# Swapping side chains on a minibinder for toxin YoeB

The target is toxin YoeB from Candidatus Uhrbacteria bacterium.

Target sequence: MPPEILRITEKKHIIPYLEARQLMQQYEKVKAQLLSGDTFRTSFKELNPQNSGIWSFRINKQFRAHSIFNGNTLRVYKIDNHQ

Starting minibinder: MPLSEQDRAIILRLLSELFPDDRRADIERFIDQHVSPETRARVIDFLRRALAGDDDFTIDDLQAFLRRL

Structure prediction before any mutation:
Amino acid sequence: MPPEILRITEKKHIIPYLEARQLMQQYEKVKAQLLSGDTFRTSFKELNPQNSGIWSFRINKQFRAHSIFNGNTLRVYKIDNHQ
Amino acid sequence: MPLSEQDRAIILRLLSELFPDDRRADIERFIDQHVSPETRARVIDFLRRALAGDDDFTIDDLQAFLRRL
């Protein structure tokens, strides 16, 4: 079971990357869903192997975020263009 | 005693998030040479901090850390 997500932060390049691709509205919606505990609609899952500590979630059909926990803070460090 | 397959897979996943795929064979060899069951928790913690941090993280940074183990 992952920790409860109480806060989401981003590495400094993440927000500019999302803004450049007009993804901020979708990203803010997904963050709100994660903070409300909705891990199903966001496809929030740990990347293999088990216990890697790397969690992904969908922004839309094409883009996923990769993230890691520090306590109850989920830190987004990469946006993956899943083509 | 070598790393378990599970611990090795975790470390390799973390490294694949930090470095491009074309460095995979060199990274695997370096892990096998320097990481032990006794040091694995420190290595995993270090790699997770490198992913979360805003500073550039390089192969030289990794090598320096592993040599200090």
């Amino acid at each position: 079971m992952p920790p409860e997500i109480l806060r989401i932060t981003e590495k400094k390049h993440i927000i500019p990357y999302l803004e450049a691709r007009q993804l901020m509205q979708q990203y803010e919606k997904v963050k709100a869903q994660l903070l409300s505990g909705d891990t199903f609609r966001t496809s929030f899952k740990e990347l293999n192997p088990q216990n890697s500590g790397i969690w992904s979630f969908r922004i839309n059909k094409q883009f996923r975020a990769h993230s890691i926990f520090n306590g109850n803070t989920l830190r987004v460090y990469k946006i993956d263009n899943h083509q | 005693m070598p790393l378990s397959e599970q611990d090795r897979a975790i470390i390799l996943r973390l490294l694949s998030e930090l470095f491009p795929d074309d460095r995979r064979a060199d990274i695997e060899r370096f892990i096998d040479q320097h990481v032990s069951p006794e040091t694995r928790a420190r290595v995993i913690d270090f790699l997770r901090r490198a992913l979360a941090g805003d500073d550039d993280f390089t192969i030289d940074d990794l090598q320096a850390f592993l040599r200090r183990l």

All structures and outcomes here are computed predictions rather than laboratory measurements.

## I10V, E17K and L51V

With I10V, E17K and L51V, the mutant scores far below the starting design. It cannot be placed reliably on the target, so its contacts are unknown. Originally, binder Glu17 hydrogen-bonds to the target's His66 and Tyr77 and forms a salt bridge with Lys78. Reversing its charge is a likely culprit, though the valines also shorten side chains that rest against the target.

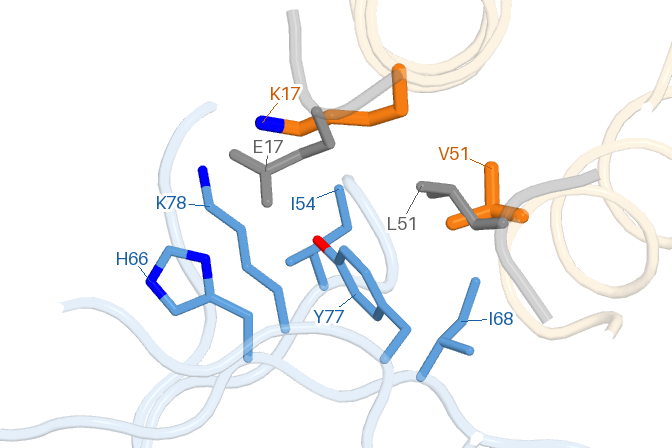
E17K and L51V near target Ile68, Tyr77 and Lys78, with old side chains gray, new ones orange and target residues blue. These views use one predicted model apiece and draw its polar contacts as dashes; the description keeps to bonds found in a majority of the models.

## R13K

R13K leaves the modelled interface about as good as before. In the binder's first helix, Arg13 lies against the target's Pro49 and Ile54 and hydrogen-bonds to the backbone of Asn48. Lysine gives up that bond but keeps the packing and adds target Leu47, suggesting the bond is dispensable. The starting design remains the running best.

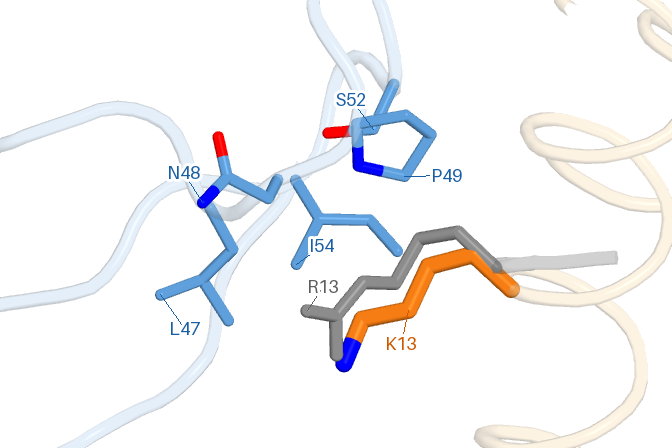
R13K beside target Leu47, Asn48, Pro49 and Ile54.

## A9F, E17D and R48S

Combining A9F, E17D and R48S makes the modelled interaction much weaker, with no trustworthy binding pose. Aspartate keeps the binder's negative charge but may fall short of target Lys78. Serine probably cannot replace binder Arg48, which reaches the backbone of the target's Asn51 and Ser52, and phenylalanine may crowd target Pro49. Any of these could be responsible.

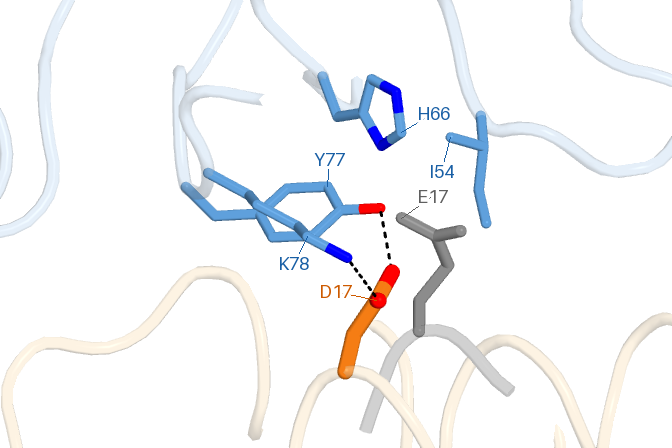
E17D with target His66, Tyr77 and Lys78.

## Q6H, R13Q, I31V and P37A

The mutant carrying Q6H, R13Q, I31V and P37A scores below the running best. Binder His6 preserves glutamine's hydrogen bond to the backbone of target Gln50, and positions 31 and 37 stay off the interface. The visible loss is at binder Gln13, which keeps the target's Pro49 but lets go of Asn48 and Ile54. It may lack the reach or charge that arginine and lysine share.

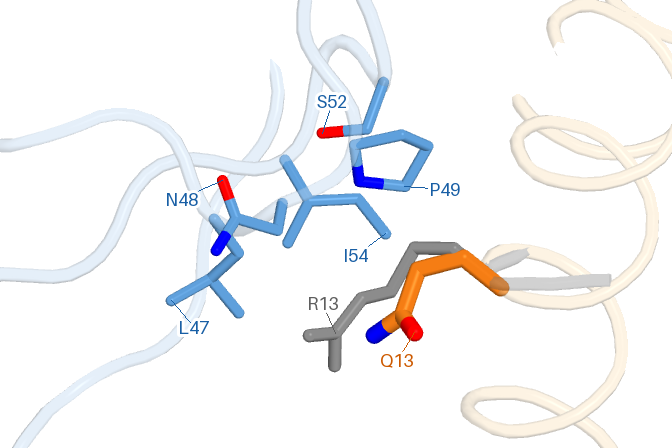
R13Q near target Asn48, Pro49 and Ile54.

## A9K, E17H and L51Y

The modelled interface deteriorates sharply under A9K, E17H and L51Y, and the binder's position becomes uncertain. Histidine removes the negative partner of target Lys78, while tyrosine may be too bulky where binder Leu51 met target Tyr77. Lysine's effect next to target Pro49 cannot be separated from theirs.

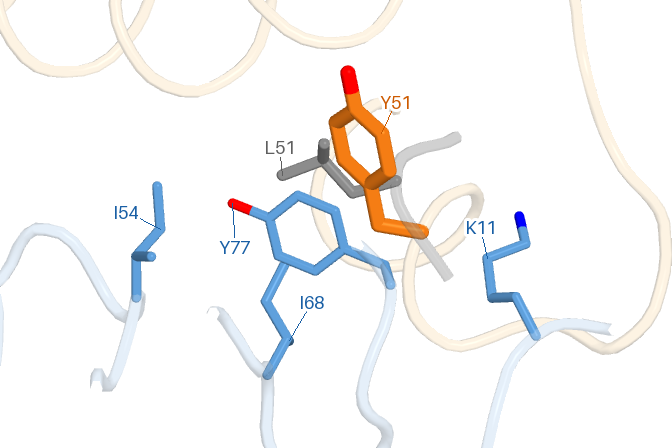
L51Y among target Lys11, Ile54, Ile68 and Tyr77.

## A52I

A52I makes the modelled interaction stronger. Alanine, at the end of the binder's third helix, offered only a backbone hydrogen bond to target Arg75. Isoleucine keeps it and also leans on target Asn70. Nearby, binder Leu51 now touches target Ile68, and the backbone of binder Ala50 bonds to target Lys11. The larger nonpolar side chain seems to fill spare room against the target's strands. This mutant becomes the running best.

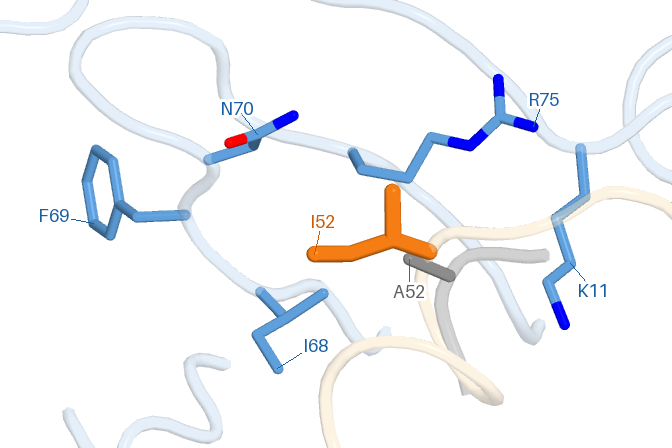
A52I beside target Ile68, Asn70 and Arg75.

## R13N, I52Q and G53D

Together, R13N, I52Q and G53D score far below the running best. Binder Asn13 holds only Pro49 of the target, losing Leu47, Asn48 and Ile54. Binder Gln52 trades target Asn70 for Ile68 and Arg75, and the neighboring contacts gained with A52I disappear. Binder Asp53 keeps the backbone bond to target Lys11. Thinner packing in both contacting helices plausibly explains the drop.

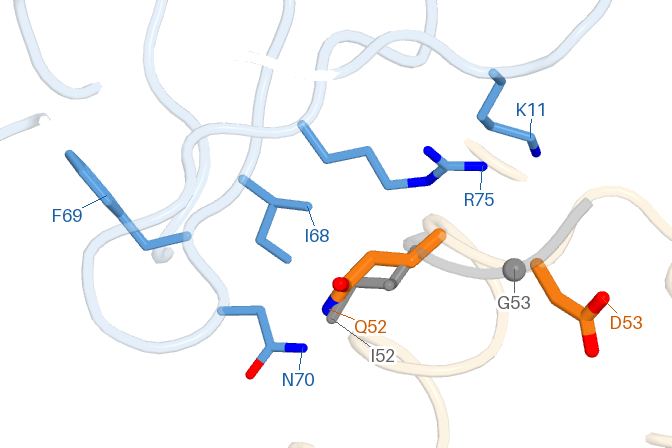
I52Q and G53D near target Lys11, Ile68, Asn70 and Arg75.

## A9V, R13G and E17L

A9V, R13G and E17L greatly weaken the modelled interaction, leaving no dependable picture of the complex. All three sit in the binder's first helix. Glycine removes the side chain covering target Pro49 and Ile54 and may loosen the helix, while leucine cannot reproduce glutamate's polar bonds. Valine's share of the loss is unknown.

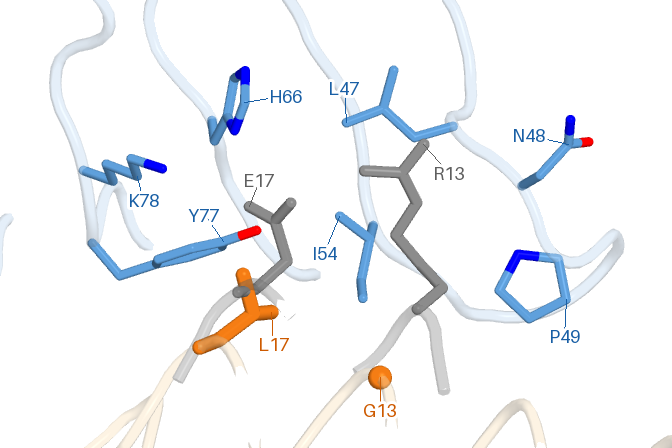
E17L and R13G with target Pro49, Ile54, Tyr77 and Lys78.

## A9M, E17R and L51M

With A9M, E17R and L51M, the modelled interface deteriorates badly and no pose is convincing. The methionines keep their sites nonpolar, but binder Arg17 would bring positive charge toward target Lys78. Repulsion is a reasonable guess, although this mutant does not isolate it.

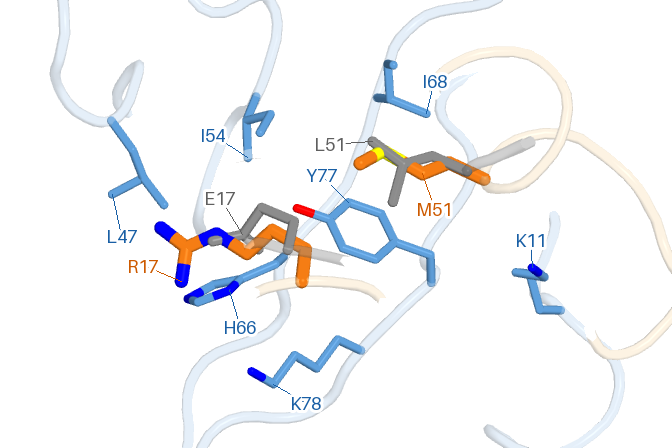
E17R and L51M near target Ile68, Tyr77 and Lys78.

## S36T

The S36T mutant scores level with the running best. Neither serine nor threonine in this binder loop makes lasting contact with the target. Elsewhere, binder Arg48 loses its bond to the backbone of target Asn51, at no evident cost. The swap is not kept.

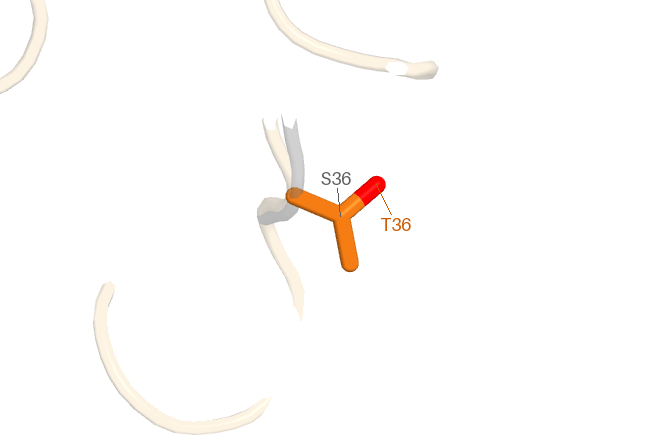
S36T, with no target residue close enough to be drawn.

## R13K, F46H and L51I

The modelled interface improves with R13K, F46H and L51I. Binder Ile51 keeps leucine's contacts with the target's Lys11, Ile68 and Tyr77, while binder Ile52 shifts from Asn70 onto Ile68, Arg75 and Tyr77. This seems to outweigh lost hydrogen bonds to target Lys11 (from binder Ala50), His66 and Asn48.

Binder Lys13 still covers target Pro49 and Ile54, and His46 stays off the interface. Since R13K alone was neutral earlier, L51I may be reseating its neighbor, but that is an inference. All three swaps join A52I in the running best.

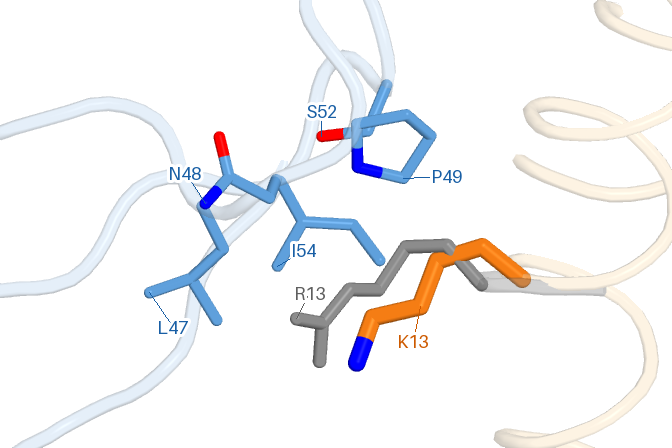
R13K with target Asn48, Pro49 and Ile54.

## A9N

A9N makes no appreciable difference to the modelled interaction. Asparagine rests against target Pro49 just as alanine did, so this binder position apparently tolerates a modest polar side chain. The running best keeps alanine.

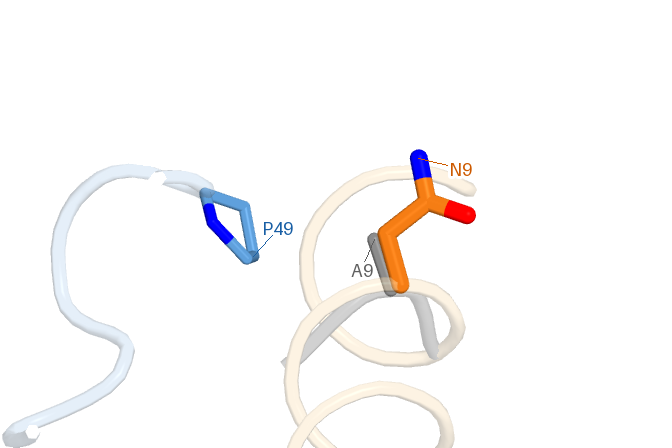
A9N next to target Pro49.

## E5R, Q6H, D22S and G53S

A mutant with E5R, Q6H, D22S and G53S scores above the running best. Binder His6 retains the backbone bond to target Gln50 and now packs against that residue too. Binder Ser53 preserves glycine's backbone bond to target Lys11, and neighboring Asp54 settles against target Lys12. Binder positions 5 and 22 make no stable target contact.

The extra packing may help, but Q6H also appeared in a lower-scoring mutant, and no single swap can take the credit. All four are carried forward.

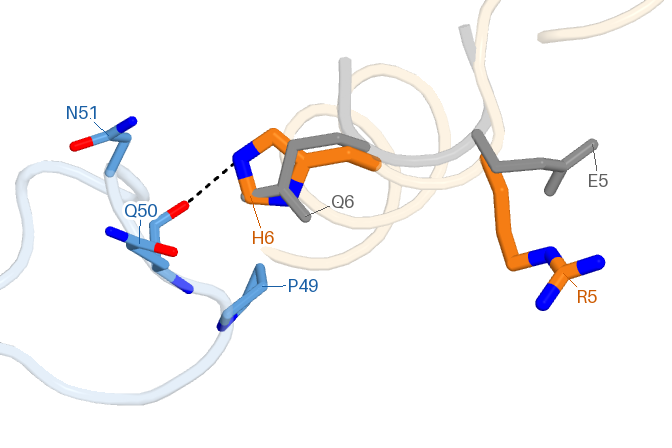
Q6H and E5R near target Pro49, Gln50 and Asn51.

## I51L, I52A and L62F

The modelled interaction gets weaker with I51L, I52A and L62F. The first two restore the binder's original residues: Leu51 loses target Ile68, and Ala52 loses its packing on target Ile68, Arg75 and Tyr77. Their backbone bonds survive, and binder Phe62 is away from the interface. This supports the idea that the isoleucines contribute through side-chain packing.

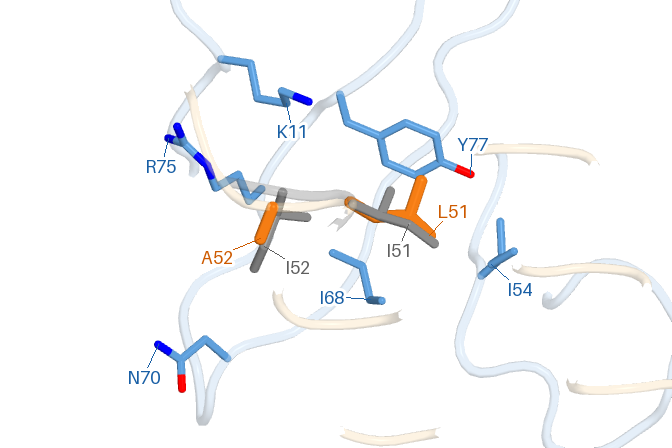
I52A and I51L facing target Ile68, Arg75 and Tyr77.

## A9G, I10L, E17K and D54N

A9G, I10L, E17K and D54N put the mutant far below the running best, without a credible docked arrangement. The binder loses the acids that paired with the target's Lys78 and Arg75, which probably matters most. Glycine and leucine could also disturb its fit around target Pro49.

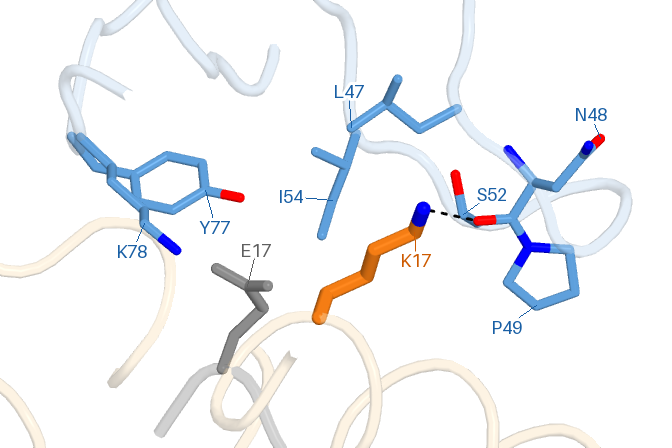
E17K beside target Ile54, Tyr77 and Lys78.

## I10V, R48H and I51W

Introducing I10V, R48H and I51W brings a large deterioration in the modelled interface. Binder Val10 keeps target Pro49 but loses Asn51 and Ser52, and binder His48 lacks arginine's bonds to the backbone of those same residues. Binder Trp51 still meets target Ile68 and Tyr77, but its backbone bond moves from Lys11 to Arg75, and binder Ile52 loses its packing. The big ring may displace its neighbor, and new contacts elsewhere do not compensate.

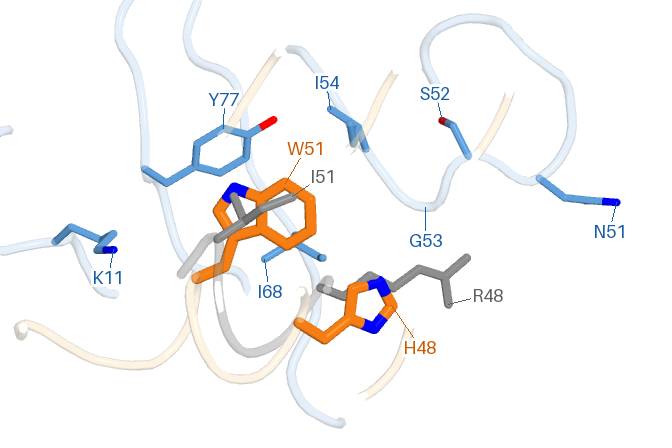
I51W and R48H with target Asn51, Ser52, Ile68 and Tyr77.

## K13Q, F30L, I52G and D54E

With K13Q, F30L, I52G and D54E, the mutant scores below the running best. Binder Gln13 again misses target Ile54, and Gly52 retains only its backbone bond to target Arg75. Binder Glu54 preserves aspartate's contacts, including the salt bridge, and adds packing on target Lys11, while binder Leu30 stays clear of the target. Lost packing at positions 13 and 52 is the likeliest explanation.

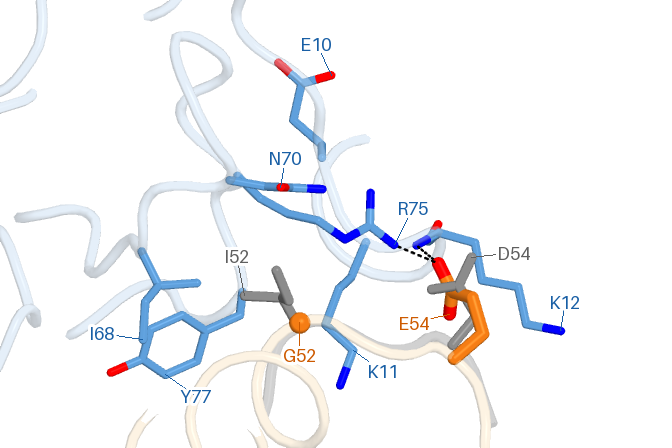
D54E and I52G near target Lys11, Lys12, Ile68 and Arg75.

## What this target wants from a binder

The best design overall carries E5R, Q6H, R13K, D22S, F46H, L51I, A52I and G53S. It scores far above the start, with a confidently predicted interface.

Final sequence: MPLSRHDRAIILKLLSELFPDSRRADIERFIDQHVSPETRARVIDHLRRAIISDDDFTIDDLQAFLRRL

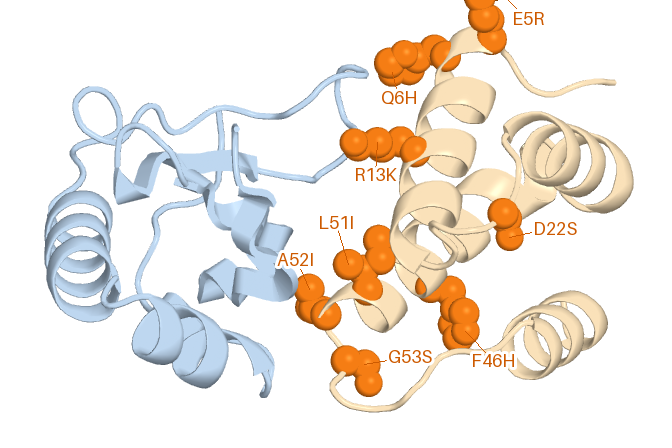
The final complex, with the target pale blue, the binder pale orange and side chains that differ from the start as orange spheres.

Against the target's Ile68, Arg75 and Tyr77, the predictions favor branched nonpolar side chains at binder positions 51 and 52. Isoleucine at 52 is the only gain traced to a single swap. Mutants with aromatic rings at 51, or glycine, alanine or glutamine at 52, fare worse.

Along the target loop from Pro49 to Ile54, they favor keeping the binder's Ile10 and Leu14, with a long, positive side chain at 13 and Arg48 reaching the loop's backbone. Histidine or glutamine at 6 bonds to target Gln50, and alanine or asparagine suits position 9.

They also favor binder acids facing the target's positive residues: Glu17 for Lys78, and aspartate, or possibly glutamate, at 54 for Arg75. Every mutant that replaces Glu17 loses a reliable pose, though always alongside other swaps. On these predictions, the things to avoid are removing those acids, shortening the side chains at 10, 13 or 48, and crowding position 51.